# A Minibinder Against a Bacterial AAA Domain

The target was a bacterial AAA domain-containing protein, and the binder a 65-residue miniprotein.

Target sequence: MLALHGSPGSGKSTIARALSEALRAADVAHGVIDLDDLSLVHPYPGRSFPRENLRAIWPHYVAAAPDIKVIIPTVFADEHEVDLLREVTPGARLMVCETAAPVAVLKQRVTEREPTDAWRAGLRQWVDVYHARSDHERIRDFQVATHPATVEESVREILRLTGWAA

Starting design: SIVKRMLKQLGVSVEEAREALEEGDLNKVSKYGVIYDKEDNIVYLMKPNRELYFISLEKFKEIVN

Modelled complex:
Amino acid sequence: MLALHGSPGSGKSTIARALSEALRAADVAHGVIDLDDLSLVHPYPGRSFPRENLRAIWPHYVAAAPDIKVIIPTVFADEHEVDLLREVTPGARLMVCETAAPVAVLKQRVTEREPTDAWRAGLRQWVDVYHARSDHERIRDFQVATHPATVEESVREILRLTGWAA
Amino acid sequence: SIVKRMLKQLGVSVEEAREALEEGDLNKVSKYGVIYDKEDNIVYLMKPNRELYFISLEKFKEIVN
Repeated sequence: MLALHGSPGSGKSTIARALSEALRAADVAHGVIDLDDLSLVHPYPGRSFPRENLRAIWPHYVAAAPDIKVIIPTVFADEHEVDLLREVTPGARLMVCETAAPVAVLKQRVTEREPTDAWRAGLRQWVDVYHARSDHERIRDFQVATHPATVEESVREILRLTGWAA
Repeated sequence: SIVKRMLKQLGVSVEEAREALEEGDLNKVSKYGVIYDKEDNIVYLMKPNRELYFISLEKFKEIVN
């Protein structure tokens, strides 16, 4: 199991899609579960909700194929949330990849992508808050740059570091 | 209050928010999506379900104190 942790704008969703495309081309059994997709509920029920959804569906992924690779784009609020992810995915070996880029690049990506001034301002500020945290090295197992690296270069590096490319 | 409910949804107690304000550092709760924009003096409540709420710092202080 591979979690993709990173700042707003670091490319977690783009990398997840490209990684899935590469694994499909290599005929490697895999799935992608974005925890934010498991949170699309109004009113927002809290941070445990997507993890409990994952707990409920996890046996189906394990049963779908032997040694299935699962990619989980998410941002951990702290080290405790890494442990909570392990609890809902029994028997999985978790690796955490941090997707990274320079702060200026991240802010530019957020500004270009987000549709409203409020989302742009909020996410630009969140980029700074993310980089002020001192716990990322305790959360990640490895880091992959998404700038100046292309999406293909980032995916190749992830496959090398995970050993998933047969 | 609507703000108090949203803080709870983000996993931030009213007490944690108040303490962060008293210390002059809302960054202590920002990892949960409570984001302070110093330039516009606005607090954003940014939720994983793609919803955003915002309020002035002054009104935010009134609610959590």

All structures and effects on binding described here were computed, and none has been tested by experiment.

The binder laid its three-stranded sheet against a target helix, with I35, Y44, M46, L52 and F54 covering the stretch from target A118 to W126. Binder residues 47 to 51 met the target loop running from V41 to Y44. Salt bridges joined binder K31 to target D78 and binder R50 to target E114.

Each step applied replacements to the working design, the best obtained so far, and was compared with it.

## S30F/I35M/K47Q

Binder S30, in helix 3, rested on target V129. In the sheet, I35 lay against target Q125 and W126, and K47 against target Y44. The predicted outcome was a looser binder.

M35 and binder N27 reached V129, but F30 only grazed it, and Q47 stayed on target Y44. The phenyl ring may have been too bulky for its site, though the contacts did not clearly explain the loss.

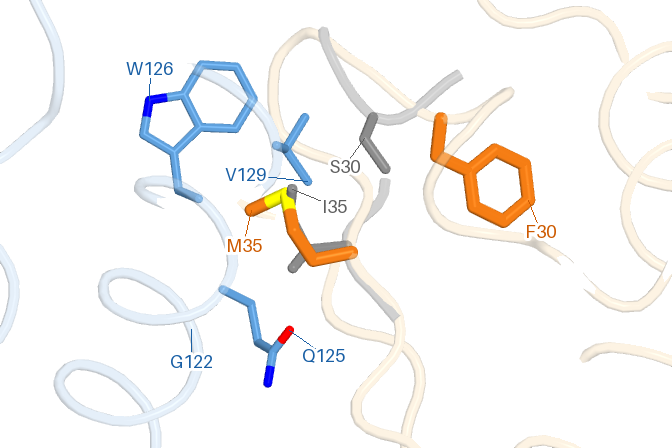
Binder I35M and S30F near target Q125, W126 and V129, with old side chains gray, new ones orange and target residues blue. Only one of the repeated predictions is pictured each time, with dashes for its possible hydrogen bonds; the text goes by what most predictions agree on, which may be fewer bonds.

## L10I/N49Q

Binder L10, in helix 1, brushed target Y44 and R47. N49, in a loop between strands, hydrogen-bonded to the backbone of target V41 and leaned on target Y44. The variant was expected to bind far less tightly.

No reliable pose emerged. Glutamine carries its amide one carbon farther out, which may have spoiled the backbone bond, although L10I could also have contributed.

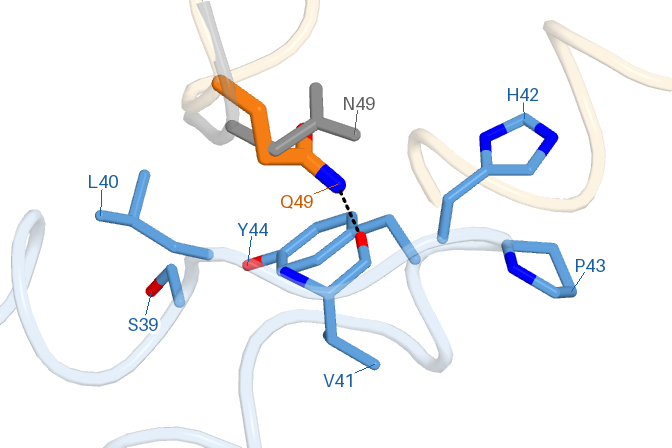
Binder N49Q beside target residues S39 to Y44.

## Y32M/N49D/F54Q

Binder Y32, in helix 3, touched target A77, N49 held the V41 backbone, and F54, in strand 3, covered target A118. This binder was predicted to hold the target less avidly.

M32 shifted to target R47 and V75, and Q54 scarcely reached A118. D49 stayed on target Y44 but lost the V41 bond, and binder E51 let go of target H42. Aspartate has the shape of asparagine without its hydrogen-bond donor, a plausible part of the cost.

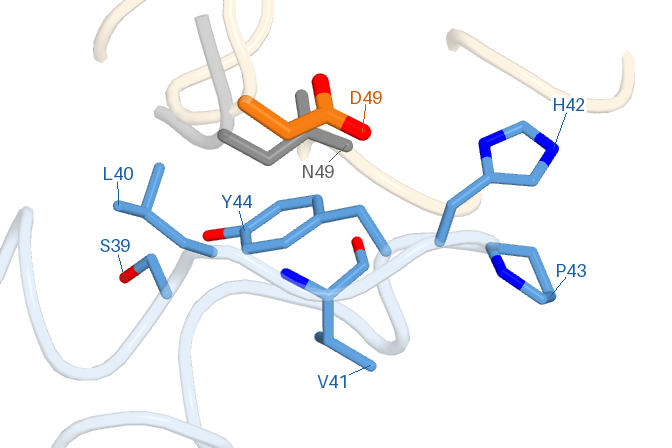
Binder N49D beside target V41, H42 and Y44.

## D37H/K47A

Binder D37, in strand 1, grazed target A121, while K47, in strand 2, lay on target Y44. In the models, the variant outperformed the working design, and both replacements were carried forward.

A47 still touched target Y44, and H37 brushed A121 and Q125. Binder L10 now met target Y44, binder R5 met target P43, and binder E51 traded its hydrogen bond to H42 for one to the target Y44 backbone. Trimming the lysine may have let the target loop settle closer, though neither replacement was tested alone.

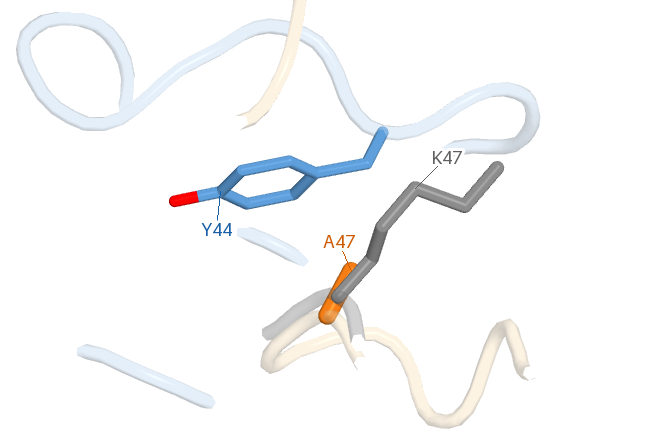
Binder K47A next to target Y44.

## I35S/N49K/L52M

Binder I35 sat on target Q125 and W126, N49 bonded to target V41, and L52, in strand 3, nestled against target A118 and W119. Predicted affinity fell sharply.

The variant had no dependable placement. Serine offers little nonpolar surface to a tryptophan, and lysine is much longer than asparagine, so both faces of the site may have suffered.

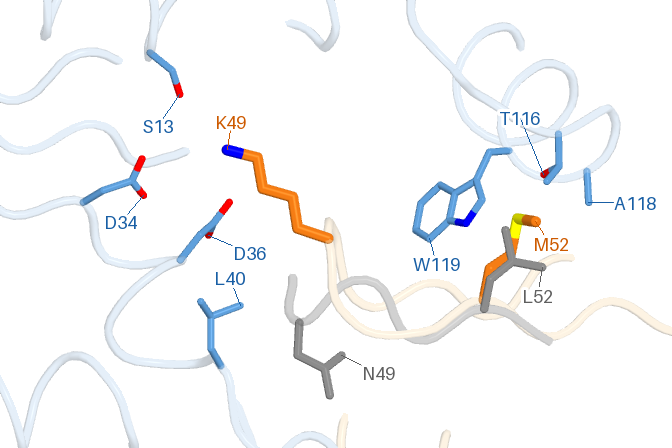
Binder N49K and L52M, overlaid on the earlier pose, with target D36, L40, A118 and W119.

## N27L/Y44V

Binder N27, in helix 3, lightly touched target V129. Binder Y44, in strand 2, spanned target A118, A121 and G122. The pair greatly hurt modeled binding.

No convincing complex formed. Alanine and glycine leave a flat patch on a helix that an aromatic ring can cover, and valine was probably too short to do so. The share of N27L remained unknown.

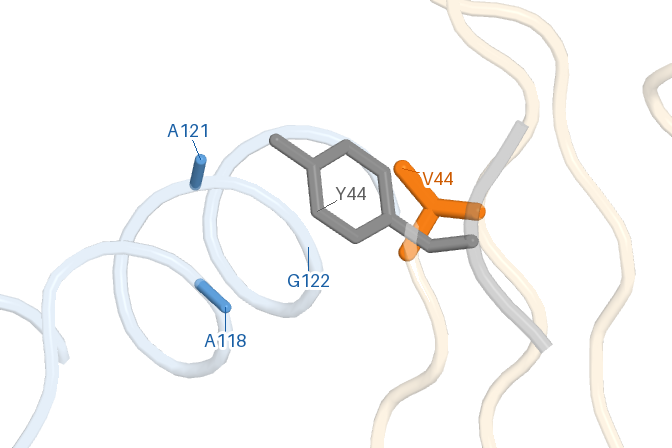
Binder Y44V, overlaid on the earlier pose, facing target A118, A121 and G122.

## Q9D/N49E/E51Q

Binder Q9, in helix 1, and E51, in strand 3, both hydrogen-bonded to the target Y44 backbone. E51 also touched target H42, and N49 held V41. The result was a binder predicted to be far looser.

Its position could not be established. All three replacements altered partners of one target loop, and the carboxylates at 9 and 49 could not donate hydrogen bonds as the amides could.

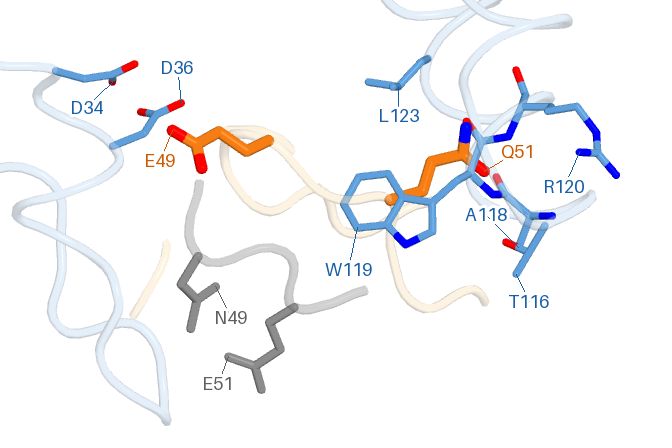
Binder N49E and E51Q, overlaid on the earlier pose, with target D34, D36, W119 and R120.

## H37L/P48T/R50K

Binder H37 skimmed target A121 and Q125, and the loop residue P48 pressed on target Y44. R50, in strand 3, paired with target E114 and lay on W119. Much weaker binding was expected of this variant.

No trustworthy pose was found. Lysine keeps the charge but lacks the flat guanidinium group that suits both a carboxylate and an indole ring. Losing the proline may also have loosened the binder's loop.

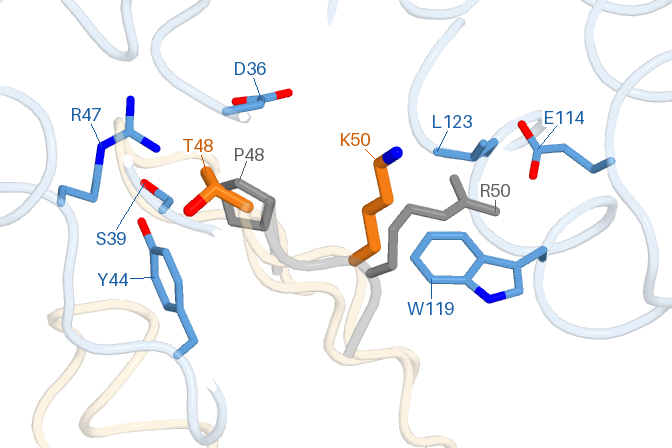
Binder P48T and R50K, overlaid on the earlier pose, near target Y44, E114 and W119.

## K31P/A47T

Binder K31, in helix 3, formed a salt bridge with target D78, and A47 touched target Y44. The variant was computed to bind far less avidly.

P31 met target A77 instead, T47 stayed on target Y44, and binder Y36 and H37 engaged target Q125. However, binder R5 left target P43, and E51 lost both H42 and its backbone bond. Proline may have distorted the helix, or branched threonine may have nudged the target loop away.

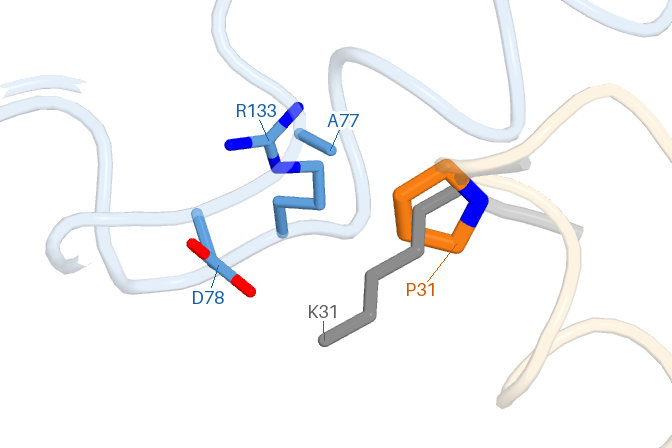
Binder K31P near target A77, D78 and R133.

## S30G/E51Q/F54Y

Binder S30 rested on target V129, E51 engaged target H42 and the Y44 backbone, and F54 covered target A118. This combination surpassed the working design in predicted binding and took its place.

Q51 and Y54 preserved the contacts of their predecessors, while G30 only skimmed W126 and V129. Binder N27 now met target V129, Y32 met target R47, and H37 met target Q125. Binder R5 left P43, Q9 lost its backbone bond, and the K31 salt bridge opened, so that bridge was evidently dispensable. Glycine may have let helix 3 sit closer, but no single replacement could be credited.

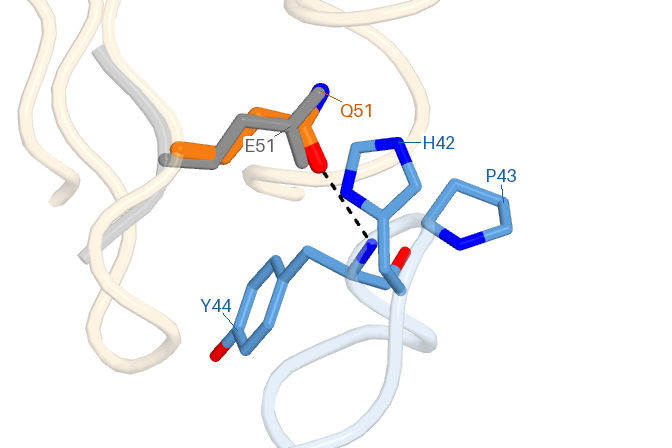
Binder E51Q beside target H42, P43 and Y44.

## Y36F/A47T/R50K

Binder Y36, in strand 1, grazed target Q125, A47 touched target Y44, and R50 linked target E114 and W119. Modeled affinity dropped steeply.

The binder found no clear seat. A47T and R50K had each appeared in an earlier losing variant, suggesting that even modest changes at these sites were costly.

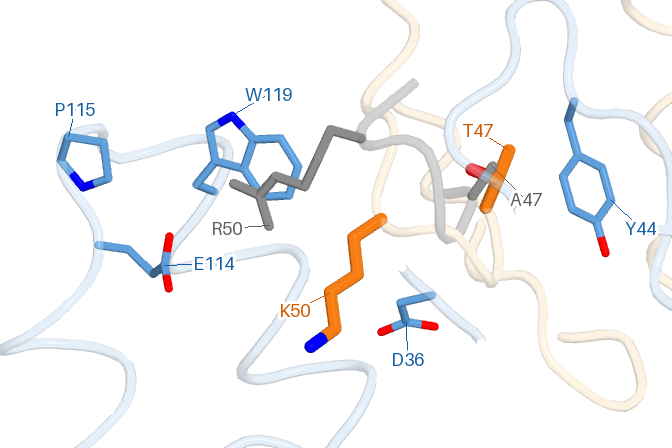
Binder R50K and A47T with target Y44, E114 and W119.

## G30S/N49E/L52M

Binder G30 lay just within reach of target W126 and V129, N49 bonded to target V41, and L52 touched target A118 and W119. These changes were predicted to impair binding severely.

No credible pose resulted. Serine at 30 had been compatible with earlier complexes, so suspicion fell on the lost asparagine and leucine.

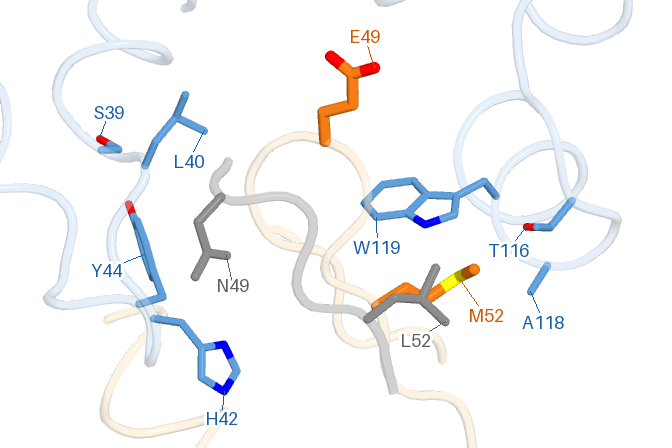
Binder N49E and L52M, overlaid on the earlier pose, with target L40, Y44, A118 and W119.

## Q9E/G30S/K31P

Binder Q9 leaned on target Y44. G30 lightly touched target W126 and V129, as did K31, which also brushed A77, D78 and R133. The computed outcome was a much looser binder.

Its placement was unresolved. With the salt bridge already gone, proline's strain on helix 3 seemed a likelier cause than the lost charge, though the new acid at 9 may have added to it.

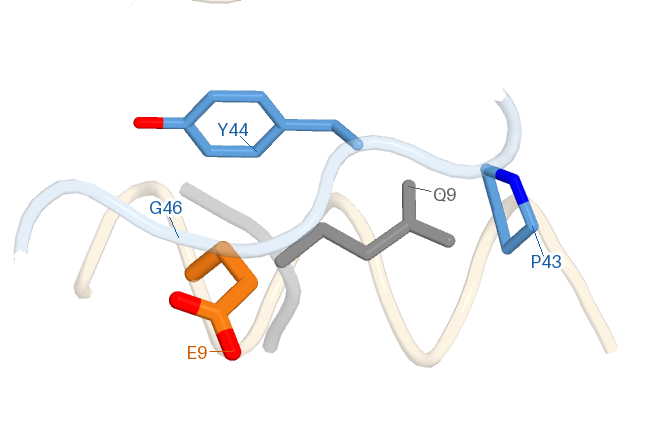
Binder Q9E near target P43, Y44 and G46.

## Y36F/N49E/L52M

Binder Y36 was at the margin of target Q125, N49 held the V41 backbone, and L52 lay on target A118 and W119. The variant was expected to bind much less tightly.

Again no firm pose appeared. Every variant containing N49E had lost its pose, consistent with a site that needs a short, neutral amide.

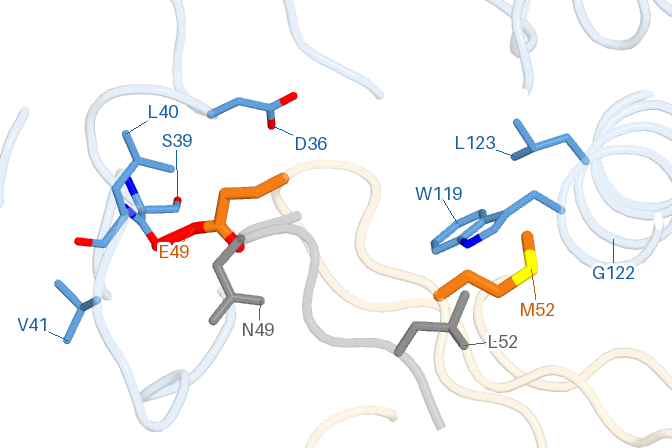
Binder N49E and L52M with target L40, V41, W119 and L123.

## I2R/P48T

Binder I2, in helix 1, had no lasting contact with the target, whereas P48 pressed on target Y44. The variant was predicted to bind less avidly.

R2 also made no lasting contact. T48 touched target D36 in place of Y44, and binder Y32 lost target R47. The proline was the likelier loss, since its ring can both stiffen a loop and stack on a tyrosine.

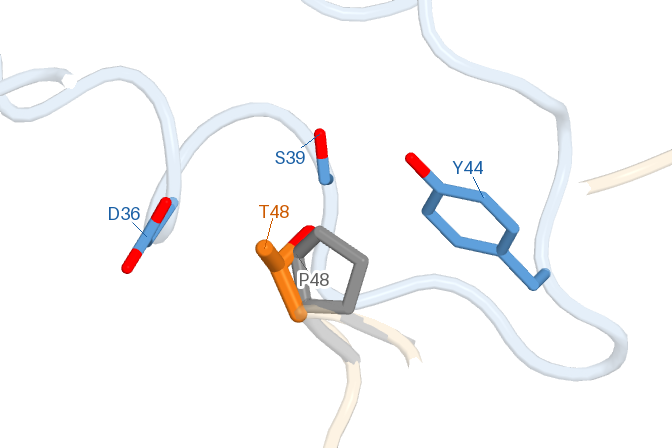
Binder P48T among target D36, S39 and Y44.

## E15D/Y32F/R50K

Binder E15, in helix 2, had no steady target partner. Y32 lay against target R47 and A77, and R50 against target E114 and W119. In the models, this binder fell far short of the working design.

It had no reliable pose, like every variant with R50K. The missing guanidinium was a reasonable suspect, but removal of the Y32 hydroxyl could not be excluded.

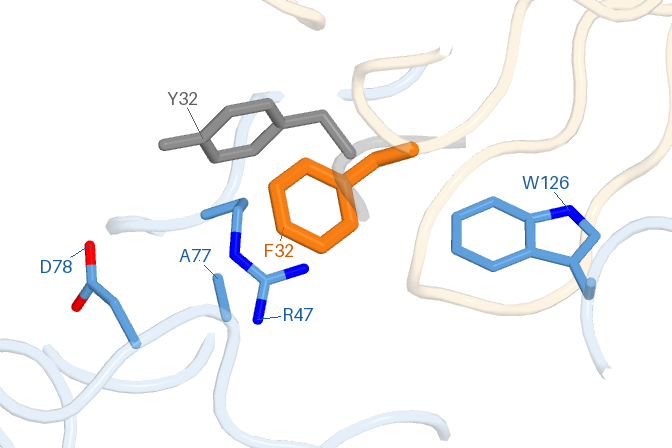
Binder Y32F near target R47, A77, D78 and W126.

## Y32Q/A47E/N49P

Binder Y32 touched target R47 and A77, A47 and N49 both touched target Y44, and N49 also bonded to V41. A large decrease in affinity was predicted.

No well-defined complex emerged. Proline cannot donate a hydrogen bond, and glutamate put a long, charged chain back at 47, so the grip on the target loop probably gave way.

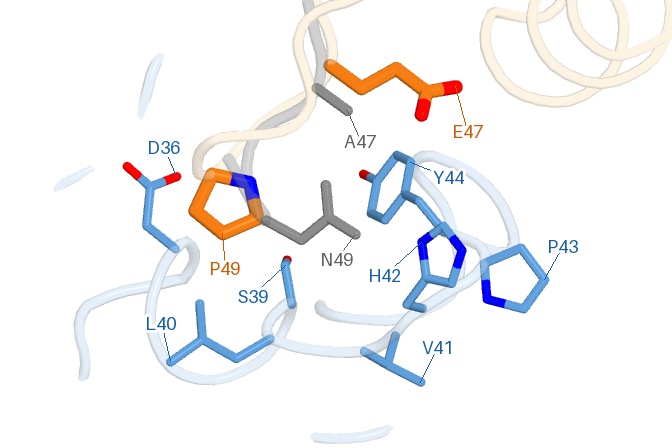
Binder N49P and A47E beside target V41, H42, P43 and Y44.

## R50M/L52M

Binder R50 and L52 both rested on target W119, with R50 also paired to E114 and L52 touching A118. The two replacements badly hurt predicted binding.

The pose was again uncertain. Methionine cannot form a salt bridge, and it is more flexible than leucine. Because L52M always accompanied a change at 49 or 50, its own effect was never separated.

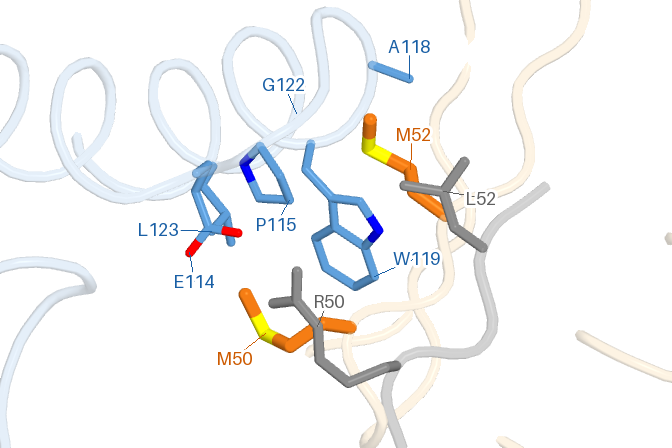
Binder R50M and L52M, overlaid on the earlier pose, near target E114, A118 and W119.

## The final design

The best design carried S30G/D37H/K47A/E51Q/F54Y. It was predicted to bind far better than the start, with a confidently modeled interface.

Final sequence: SIVKRMLKQLGVSVEEAREALEEGDLNKVGKYGVIYHKEDNIVYLMAPNRQLYYISLEKFKEIVN

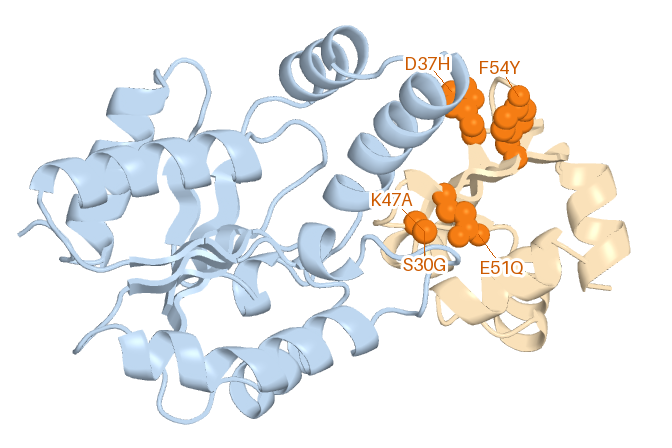
The final complex, with the target pale blue, the binder pale orange and the side chains that differ from the start as orange spheres.

## What the target asks of a binder

Along the target helix from A118 to V129, the predictions favor broad nonpolar cover. Binder positions 44 and 54 suit aromatic rings over the small alanine and glycine residues, while I35, M46 and L52 fit against the target's tryptophans.

At the target loop from V41 to Y44, they favor precise geometry: alanine at binder position 47, proline at 48, asparagine at 49 for the V41 backbone, and glutamine or glutamate at 51 for H42 and the Y44 backbone. Arginine at 50 serves both target E114 and W119. Around the edge, the favored binder has Q9 and L10 on target Y44, glycine at 30, tyrosine at 32 and histidine at 37.

The models argue against replacing binder N49 or R50, even with close relatives, and against proline in helix 3, acids at 9, or small side chains at 35 and 44. Since replacements always came in groups, these preferences are inferences, firmest at 49 and 50, where several different substitutes all accompanied weaker predicted binding.